Mutating an antibody Fv against a bacterial helix-turn-helix transcriptional regulator

The target regulator: MKSFGQVLRDARKKAGLTQRELAARLKREDGRPVDPPYLNAVEHDHRYPPDDYLIEQMAKIVGISPDVLYFHANRQPPDVKTEANQERVEAAYRAFRSALGVKLTGKRK

The starting Fv: VH: QVQLVQSGAEVKKPGASVKVSCKASGYTLLFQIISWVRQAPGQGLEWMGWIAGLTGTTNYAQKLQGRVTMTTDTSTSTAYMELRSLRSDDTAVYYCARIMNNGTGAMILWGRGTLVTVSS VL: DIQMTQSPSSVSASVGDRVTITCRASQGIDDYLAWYQQKPGKAPKLLIYAASNLESGVPSRFSGSGSGTDFTLTISSLQPEDFATYYCQQPYITPSTFGGGTKVEIK

Co-folded model of the target and the binder:
Amino acid sequence: MKSFGQVLRDARKKAGLTQRELAARLKREDGRPVDPPYLNAVEHDHRYPPDDYLIEQMAKIVGISPDVLYFHANRQPPDVKTEANQERVEAAYRAFRSALGVKLTGKRK
Amino acid sequence: QVQLVQSGAEVKKPGASVKVSCKASGYTLLFQIISWVRQAPGQGLEWMGWIAGLTGTTNYAQKLQGRVTMTTDTSTSTAYMELRSLRSDDTAVYYCARIMNNGTGAMILWGRGTLVTVSS
Amino acid sequence: DIQMTQSPSSVSASVGDRVTITCRASQGIDDYLAWYQQKPGKAPKLLIYAASNLESGVPSRFSGSGSGTDFTLTISSLQPEDFATYYCQQPYITPSTFGGGTKVEIK
């Protein structure tokens, strides 16, 4: 399965953008700029996936669903609430696995 | 209450392998990144790598590449760290920790640690 | 790899003292710096993330500052429960690295 960095890099390239061009269009929540070395580290998985603020911008700029980036960031989208009830969590897991066509068991290597 | 519950202490001989478990209690691994850190007796902390709970994507410390394998079992909400070809200098307390979900990479929740002793 | 140089390695202090611990990165890490407290036999506990953000439940006498390469953890008035070892960590780029630790002891 592709990493967050691989997904972002593939989408950026498909959009015809260099790392410099993508960085120039991104803005951190505190106003600080995003620079090409930061993006390069993210794309090569040398850094944890960025915060939600950057993920939303990245998705919009490269033309993919932010849900794809959140999935590969191993993170719930901000509009998805954590279910506290165990029965509903199990049902959500089954639906999630079914939608992905993936067996969510302890047998995968 | 959210906890990371680690497996018990282990004693191993050089050349063996050890597999330490880290169970997320009260929460699912599905949306967690788990980091592994070890601490040799009387020493500081050494980062070993991380694993994304859903995708199984890993990043290992280069010095451990080839000897370490991190896996998850999302059905039991358990992360595993296996270290092979053990040496005496692998004696340490092994911690799992959950990474903050805000892009900072800080380790917000830690397991109690698992002592692995490697002696001949 | 980014080396984290932490100083002092130990400090002897009394309750009520102001304690300052420094951490220096061998290259710029922006504000990607965390501080942890560790008591004997226990796991580390997060105090500060992103250089200056106090984690929930951590007393306000703890504060962090710095960016780039030079970072400081300050305990404004040392309490008996603060006698522990403190570590900085850069999670900026892999491999993530920790400082060597600072042991805060009773004078």
């Amino acid at each position: 399965m592709k990493s967050f960095g691989q997904v972002l890099r593939d989408a950026r390239k498909k959009a015809g953008l260099t790392q410099r061009e993508l960085a120039a269009r991104l803005k951190r929540e505190d106003g600080r700029p995003v620079d090409p070395p930061y993006l390069n580290a993210v794309e090569h998985d040398h850094r944890y996936p960025p915060d939600d603020y950057l993920i939303e911008q990245m998705a919009k700029i490269v033309g993919i669903s932010p849900d794809v980036l959140y999935f590969h960031a191993n993170r719930q989208p901000p509009d998805v609430k954590t279910e506290a009830n165990q029965e509903r969590v199990e049902a959500a897991y089954r639906a999630f696995r079914s939608a992905l066509g993936v067996k969510l068991t302890g047998k995968r290597k | 209450q959210v906890q990371l519950v680690q497996s018990g202490a282990e004693v191993k001989k050089p050349g063996a392998s050890v597999k330490v478990s880290c169970k997320a209690s009260g929460y699912t691994l599905l949306f967690q990144i788990i980091s592994w850190v070890r601490q040799a007796p009387g020493q500081g902390l050494e980062w070993m790598g991380w694993i994304a709970g859903l995708t199984g994507t890993t990043n290992y410390a280069q010095k451990l590449q080839g000897r370490v394998t991190m896996t998850t079992d999302t059905s039991t909400s358990t992360a595993y760290m296996e270290l092979r070809s053990l040496r005496s200098d692998d004696t340490a307390v092994y911690y799992c920790a959950r990474i903050m979900n805000n892009g900072t990479g800080a380790m917000i929740l830690w397991g109690r640690g698992t002592l692995v002793t490697v002696s001949s | 790899d980014i080396q984290m140089t932490q100083s002092p390695s130990s400090v002897s202090a009394s309750v009520g003292d102001r304690v300052t611990i420094t951490c220096r990165a061998s290259q710029g890490i922006d504000d990607y710096l965390a501080w942890y407290q560790q008591k004997p036999g226990k796991a580390p506990k997060l105090l500060i993330y992103a250089a200056s953000n106090l984690e929930s439940g951590v007393p306000s006498r703890f504060s962090g500052s710095g960016s780039g390469t030079d970072f400081t953890l300050t305990i404004s008035s040392l309490q008996p429960e603060d006698f522990a070892t403190y570590y900085c960590q850069q999670p900026y780029i892999t491999p993530s690295t920790f400082g060597g630790g600072t042991k805060v002891e009773i004078k």

Numbering is sequential along each chain. Binder residues are marked VH or VL; unmarked residues are the target's. Structures and effects alike are computed, with nothing measured by experiment.

The starting design lays VH CDR-H1 and CDR-H2 against Phe71, Asn74 to Gln76, Tyr93 and Phe96, while CDR-H3 reaches Arg75. VH Ile33, Trp50 and Ile99 pack on Tyr48. The VL loops meet His46 and a basic patch of Arg28, Arg32 and Arg47. This design is the first baseline, and any mutant that outranks the baseline replaces it.

1. VL Tyr92Asp changes a CDR-L3 residue that packs on Arg47 and hydrogen-bonds to it through the backbone. Computed binding goes down sharply. The mutant has no reliable docking position, so its contacts cannot be read. A negative charge apparently cannot substitute for a ring here, even beside an arginine.

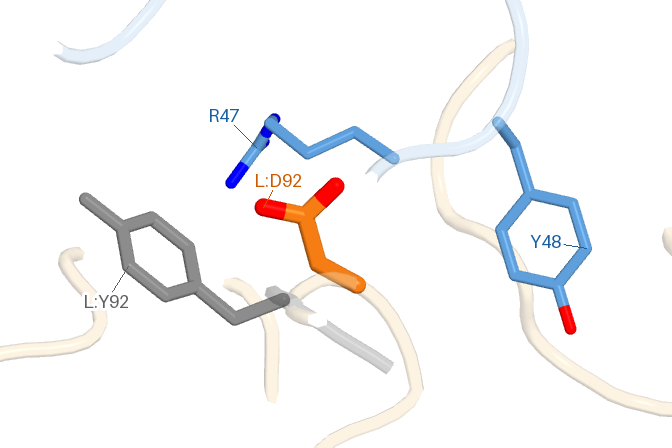
VL Tyr92Asp overlaid on the earlier pose near Arg47 and Tyr48, with the old side chain gray, the new one orange and target residues blue. Only one of the repeated predictions is pictured each time, with dashes for its possible hydrogen bonds; the text counts only contacts that most of the models share.

2. VL Asp30Ile and Asp31Gln replace CDR-L1 residues that each form a salt bridge with Arg32. The mutant ranks better and becomes the baseline. Both new side chains only graze the target. VH Gly103 gains a backbone hydrogen bond to Arg47 and VL Tyr92 shifts its packing from Arg47 to Tyr38, while VL Tyr32 loses its bond to Arg47. Exposed salt bridges may be worth less than this rearrangement.

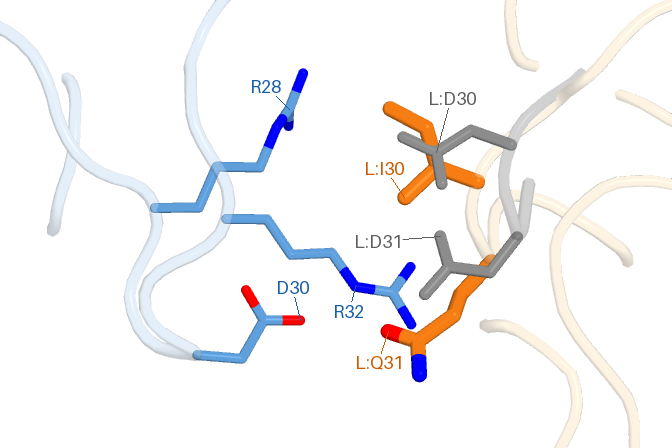
VL Asp30Ile and Asp31Gln with the target's Arg28, Asp30 and Arg32.

3. VH Thr28Ile, Phe31Tyr and Asn101Trp come together. VH Thr28 brushes Tyr93, VH Phe31 packs on Gln76 and Tyr93, and VH Asn101 lies against Arg75. The result is a predicted loss. VH Ile28 packs on Tyr93, VH Tyr31 trades Gln76 for Phe96, and VH Trp101 keeps the backbone bond to Arg75 but packs on Gln76. Lost packing on Arg75 may contribute.

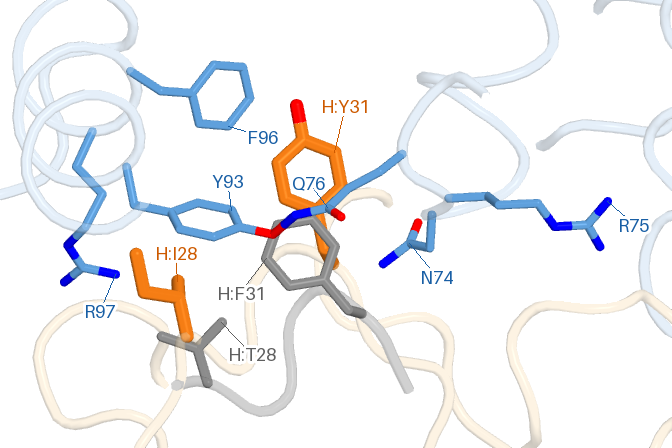
VH Phe31Tyr and Thr28Ile near Gln76, Tyr93 and Phe96.

4. VH Ala52Gly removes a methyl group resting on Asn74, and VL Tyr32Arg replaces a residue that hydrogen-bonds to Arg28 and packs on Arg47. Computed binding holds about level, and the baseline stays. VL Arg32 puts a like charge near Arg47, while VH Gly53 and Thr55 gain hydrogen bonds to Asn74. The effects may cancel.

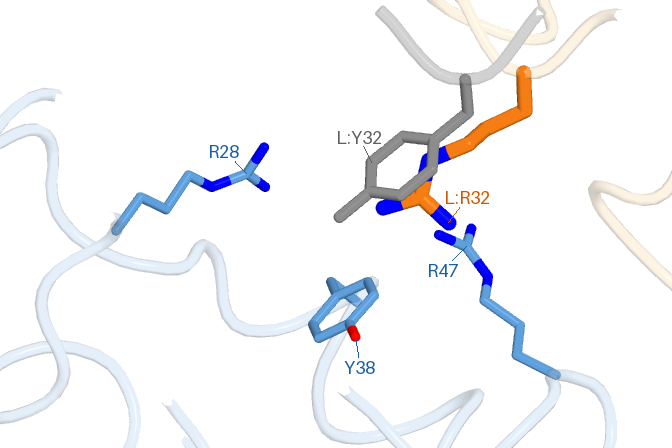
VL Tyr32Arg among Arg28, Tyr38 and Arg47.

5. VL Ile30Asp restores the starting residue where isoleucine skims Arg28 and Arg32. The mutant ranks about the same and is not kept. The aspartate forms salt bridges with both arginines, perhaps only repaying the cost of shedding water. This suggests that VL Asp31Gln supplies the gain in mutant 2.

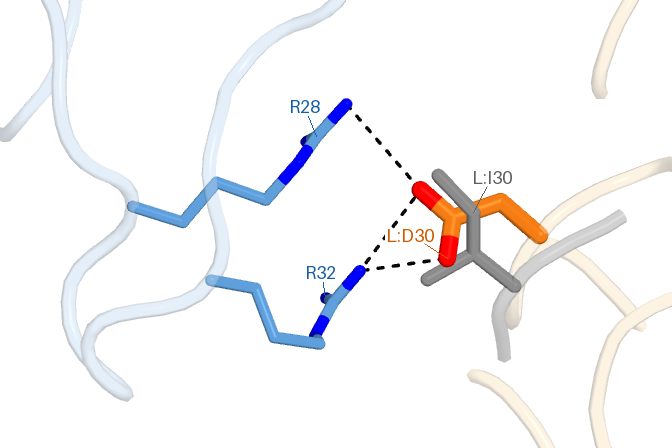
VL Ile30Asp beside Arg28 and Arg32.

6. VL Ile30Val shortens that same peripheral residue, and VL Tyr32Val replaces the ring engaging Arg28 and Arg47. The pair is predicted to diminish binding. Both valines hardly reach the target, and VL Tyr92 packs on Arg47 instead of Tyr38. Since VL position 30 tolerates very different side chains, the missing tyrosine is the likelier cause.

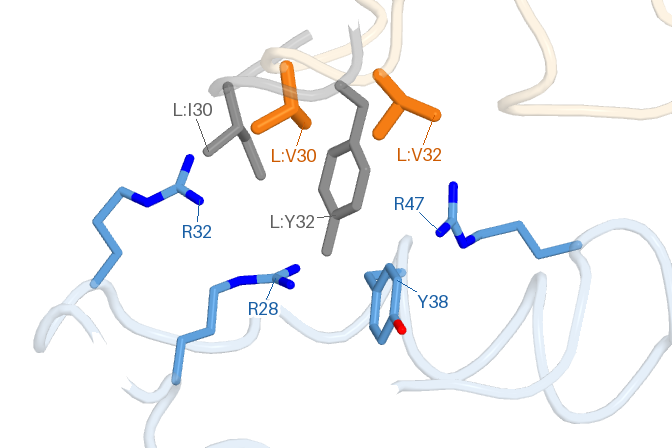
VL Tyr32Val and Ile30Val with Arg28, Arg32, Tyr38 and Arg47.

7. VH Gly105Thr adds a side chain at the edge of Tyr48, VL Tyr32Ala removes the partner of Arg28 and Arg47, and VL Tyr92Phe alters the ring on Tyr38. The mutant ranks worse. VH Thr105 packs on Tyr48 as VH Ile33 loses it, and VL Phe92 packs on Tyr38 and Arg47. VL Ala32 makes no lasting contact, again suggesting that a short side chain serves poorly there.

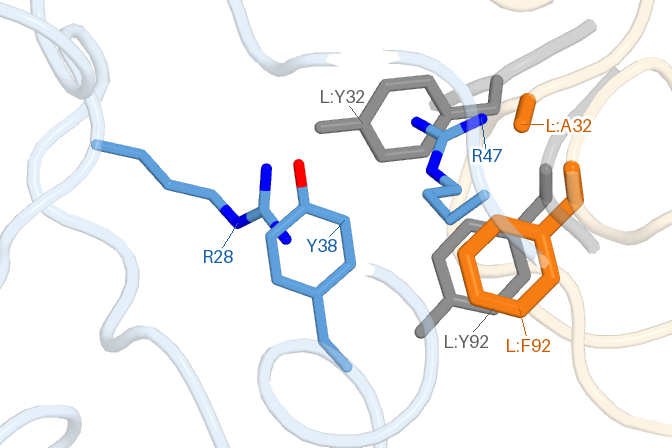
VL Tyr92Phe and Tyr32Ala with Arg28, Tyr38 and Arg47.

8. VH Asn101Tyr changes the residue against Arg75, and VL Gln31Glu adds charge where glutamine lightly touches the target's Asp30 and Arg32. Computed binding goes down. VH Tyr101 keeps only its backbone bond to Arg75. VL Glu31 bridges to Arg32 but also approaches the target's acidic Asp30. Either lost packing or repulsion could be responsible.

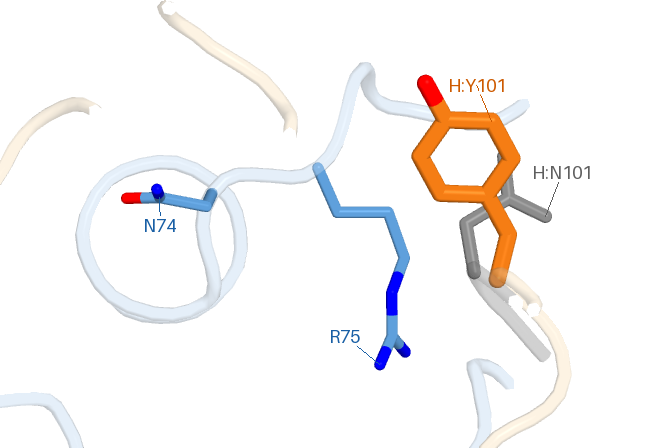
VH Asn101Tyr next to Asn74 and Arg75.

9. VH Thr57Gln lengthens a CDR-H2 residue that scarcely reaches Ser3. This brings a large predicted gain, and the mutant is the new baseline. The glutamine packs on Ser3, and VH Leu54 gains packing on Tyr93. The longer polar side chain may seat the loop more snugly, though these modest changes do not fully explain so large an effect.

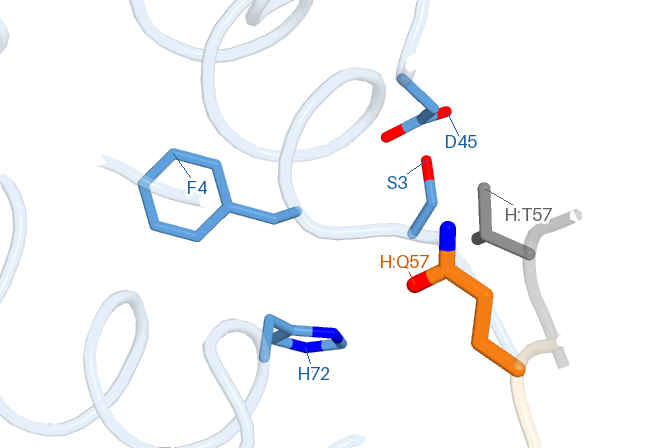
VH Thr57Gln with Ser3, Phe4, Asp45 and His72.

10. VH Leu54His replaces a leucine packed on Phe71, Tyr93 and Arg97, and VH Asn59Tyr replaces a residue hydrogen-bonded to the Asp45 backbone. A predicted loss follows. VH His54 bonds to Asn74 and the Phe71 backbone, and VH Tyr59 packs on His46 without the Asp45 bond. VH Leu30 and Gln32 lose their backbone bonds to Asn74, so the new polar contacts may come at the expense of existing ones.

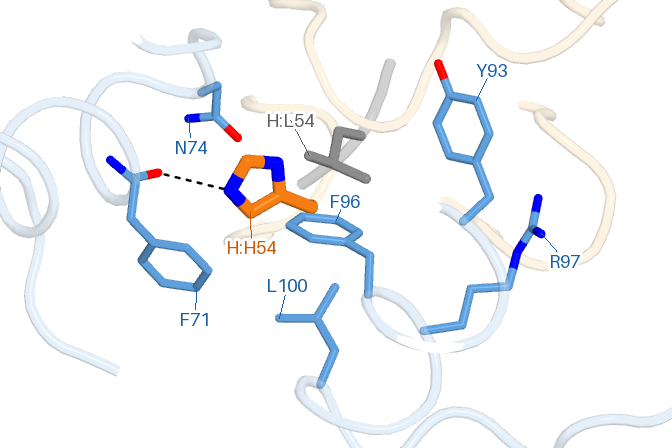
VH Leu54His among Phe71, Asn74, Tyr93, Phe96 and Arg97.

11. VH Trp50Val, Thr55Met and Gly103Asp alter, respectively, a ring on Tyr48, a residue touching Met1 and Asn74, and a glycine whose backbone bonds to Arg47. The mutant ranks far worse, and no dependable pose emerges. Uncovering Tyr48 or crowding the glycine's position could each be disruptive, but the mutations cannot be separated.

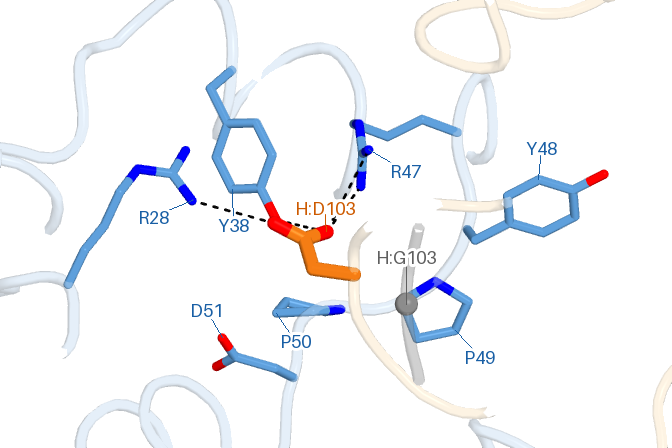
VH Gly103Asp near the target stretch from Arg47 to Asp51.

12. VH Leu30Glu, Phe31Asn and Gln57Tyr are combined. VH Leu30 contacts Asn74 and Glu90, VH Phe31 packs on Gln76, Val89 and Tyr93, and VH Gln57 rests on Ser3. They are predicted to diminish binding. VH Glu30 bridges to Arg97, VH Asn31 bonds to Tyr93, and VH Tyr57 packs on Ser3 and Asp45. However, the pose moves, and VH Ala52 and Leu54 lose contacts with Asn74. This face may prefer a nonpolar CDR-H1.

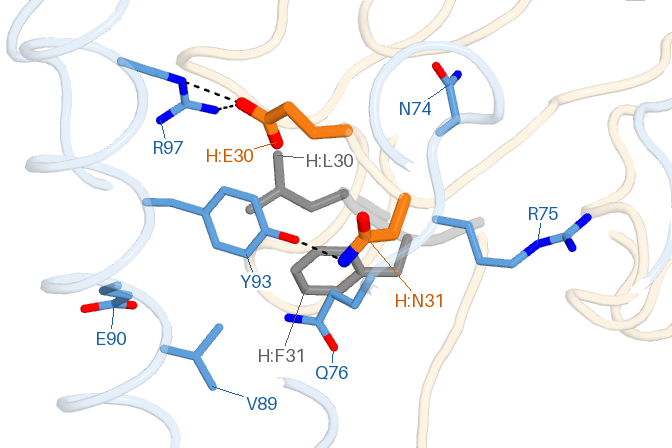
VH Phe31Asn and Leu30Glu with Gln76, Val89, Glu90, Tyr93 and Arg97.

13. VH Leu30Phe, VH Thr55Ile and VL Thr94Phe change residues that contact, in turn, Asn74 and Glu90, Met1 and Asn74, and His46. Computed binding goes up, making this the baseline. VH Phe30 packs on Tyr93, VH Ile55 on Met1, Phe71, His72 and Asn74, and VL Phe94 on His46, Arg47 and Tyr48. Each keeps its backbone hydrogen bond. VH Asn101 gains bonds to the Ala73 and Asn74 backbone, although VH Gln57 no longer packs on Ser3. Broader nonpolar burial probably helps, with the credit shared.

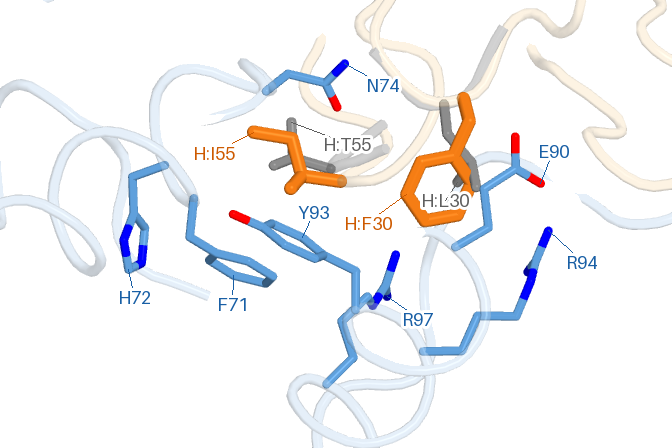
VH Thr55Ile and Leu30Phe with Phe71, His72, Asn74, Glu90 and Tyr93.

14. VH Asn101Val replaces the residue now hydrogen-bonding along Ala73 to Arg75, and VH Gly105Tyr puts a ring at the edge of Tyr48. The predicted loss is large. VH Val101 retains only the backbone bond to Arg75. VH Tyr105 reaches Tyr48, Pro49 and Arg75, but VH Ile99 loses Tyr48 and VH Gly103 loses Arg47. Missing polar bonds and a crowded CDR-H3 may both contribute.

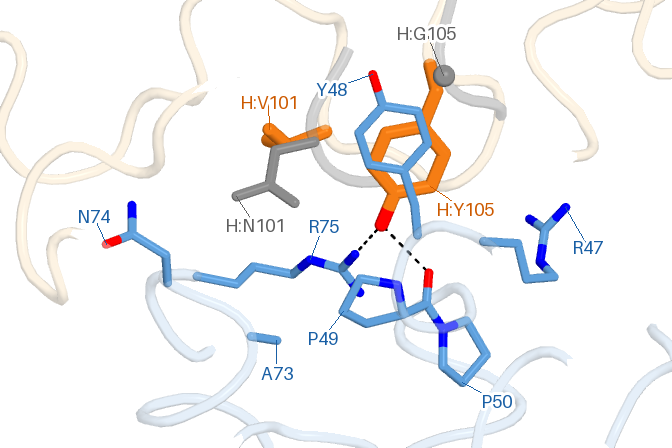
VH Asn101Val and Gly105Tyr with Tyr48, Pro49, Ala73, Asn74 and Arg75.

15. VH Gly53Phe adds a ring where glycine just brushes Asn74. Computed binding is essentially unchanged, so the baseline stands. The phenylalanine also makes little contact, and VH Leu54 loses packing on Phe71. The ring seems to find no surface to bury.

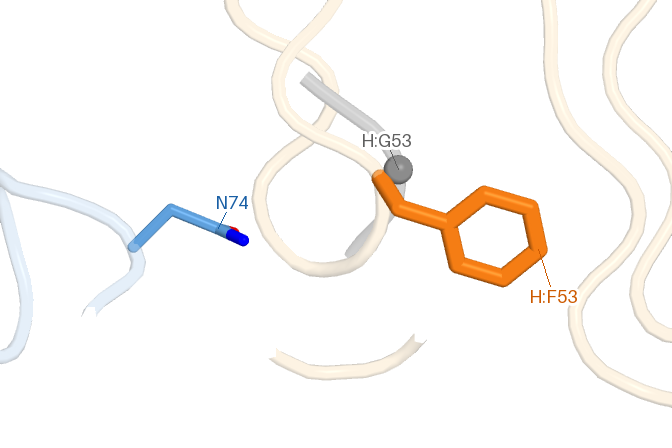
VH Gly53Phe beside Asn74.

16. VL Tyr92Phe, on its own, removes the hydroxyl from a ring packed on Tyr38 and Arg47. The ranking hardly moves, and the mutation is not kept. The phenylalanine preserves this packing and the backbone bond to Arg47, though VL Gln31 and Tyr32 lose some contacts. Alongside mutant 1, this suggests that the ring matters more than its hydroxyl.

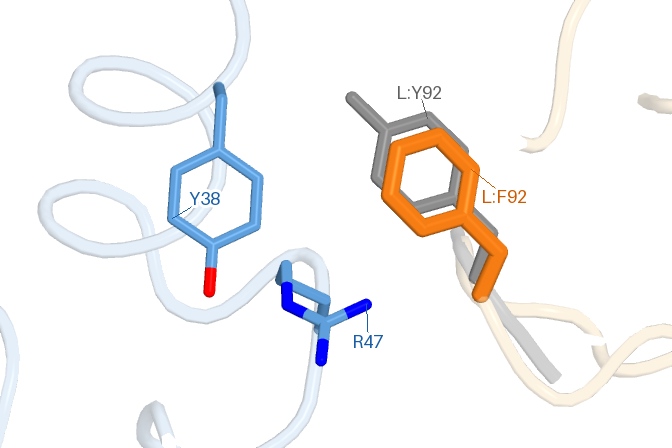
VL Tyr92Phe with Tyr38 and Arg47.

The best design is mutant 13, which ranks far better than the start and has a confidently predicted interface. It carries VH Leu30Phe, Thr55Ile and Thr57Gln with VL Asp30Ile, Asp31Gln and Thr94Phe.

Its sequence: VH: QVQLVQSGAEVKKPGASVKVSCKASGYTLFFQIISWVRQAPGQGLEWMGWIAGLIGQTNYAQKLQGRVTMTTDTSTSTAYMELRSLRSDDTAVYYCARIMNNGTGAMILWGRGTLVTVSS VL: DIQMTQSPSSVSASVGDRVTITCRASQGIIQYLAWYQQKPGKAPKLLIYAASNLESGVPSRFSGSGSGTDFTLTISSLQPEDFATYYCQQPYIFPSTFGGGTKVEIK

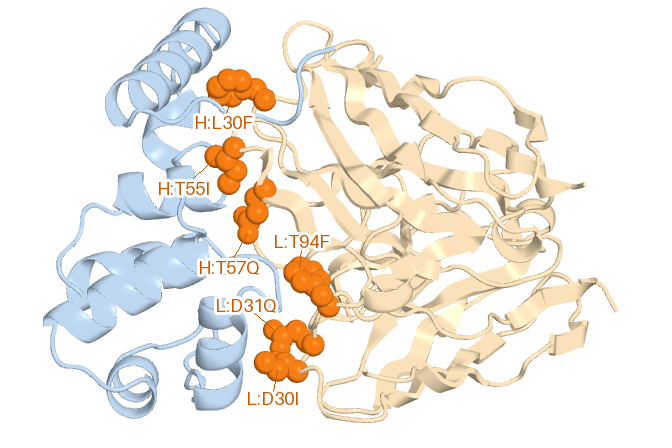
The final complex, with the target pale blue, the binder pale orange and side chains that differ from the start as orange spheres.

For this target, the predictions favor nonpolar packing around two hydrogen-bonded loop segments. At His46 to Tyr48, they favor aromatic VL residues 32, 92 and 94, with VH Ile33, Trp50 and Ile99 covering Tyr48 and the VH Gly103 backbone meeting Arg47. At Ala73 to Gln76, they favor backbone bonds from CDR-H1 and CDR-H2 to Asn74 and a small polar VH Asn101. VH Phe30, Phe31, Leu54 and Ile55 supply hydrophobic cover for Tyr93 and Phe71. Glutamine is favored at VH 57 and VL 31, while VL 30 and VH 53 appear tolerant.

The clearest thing to avoid is aspartate at VL 92. Short side chains at VL 32, an acid at VL 31, replacement of VH Asn101 and added bulk at VH 103 or 105 also look unfavorable, though that evidence comes from combined mutations. Added salt bridges to the target's arginines bring no predicted gain in these mutants.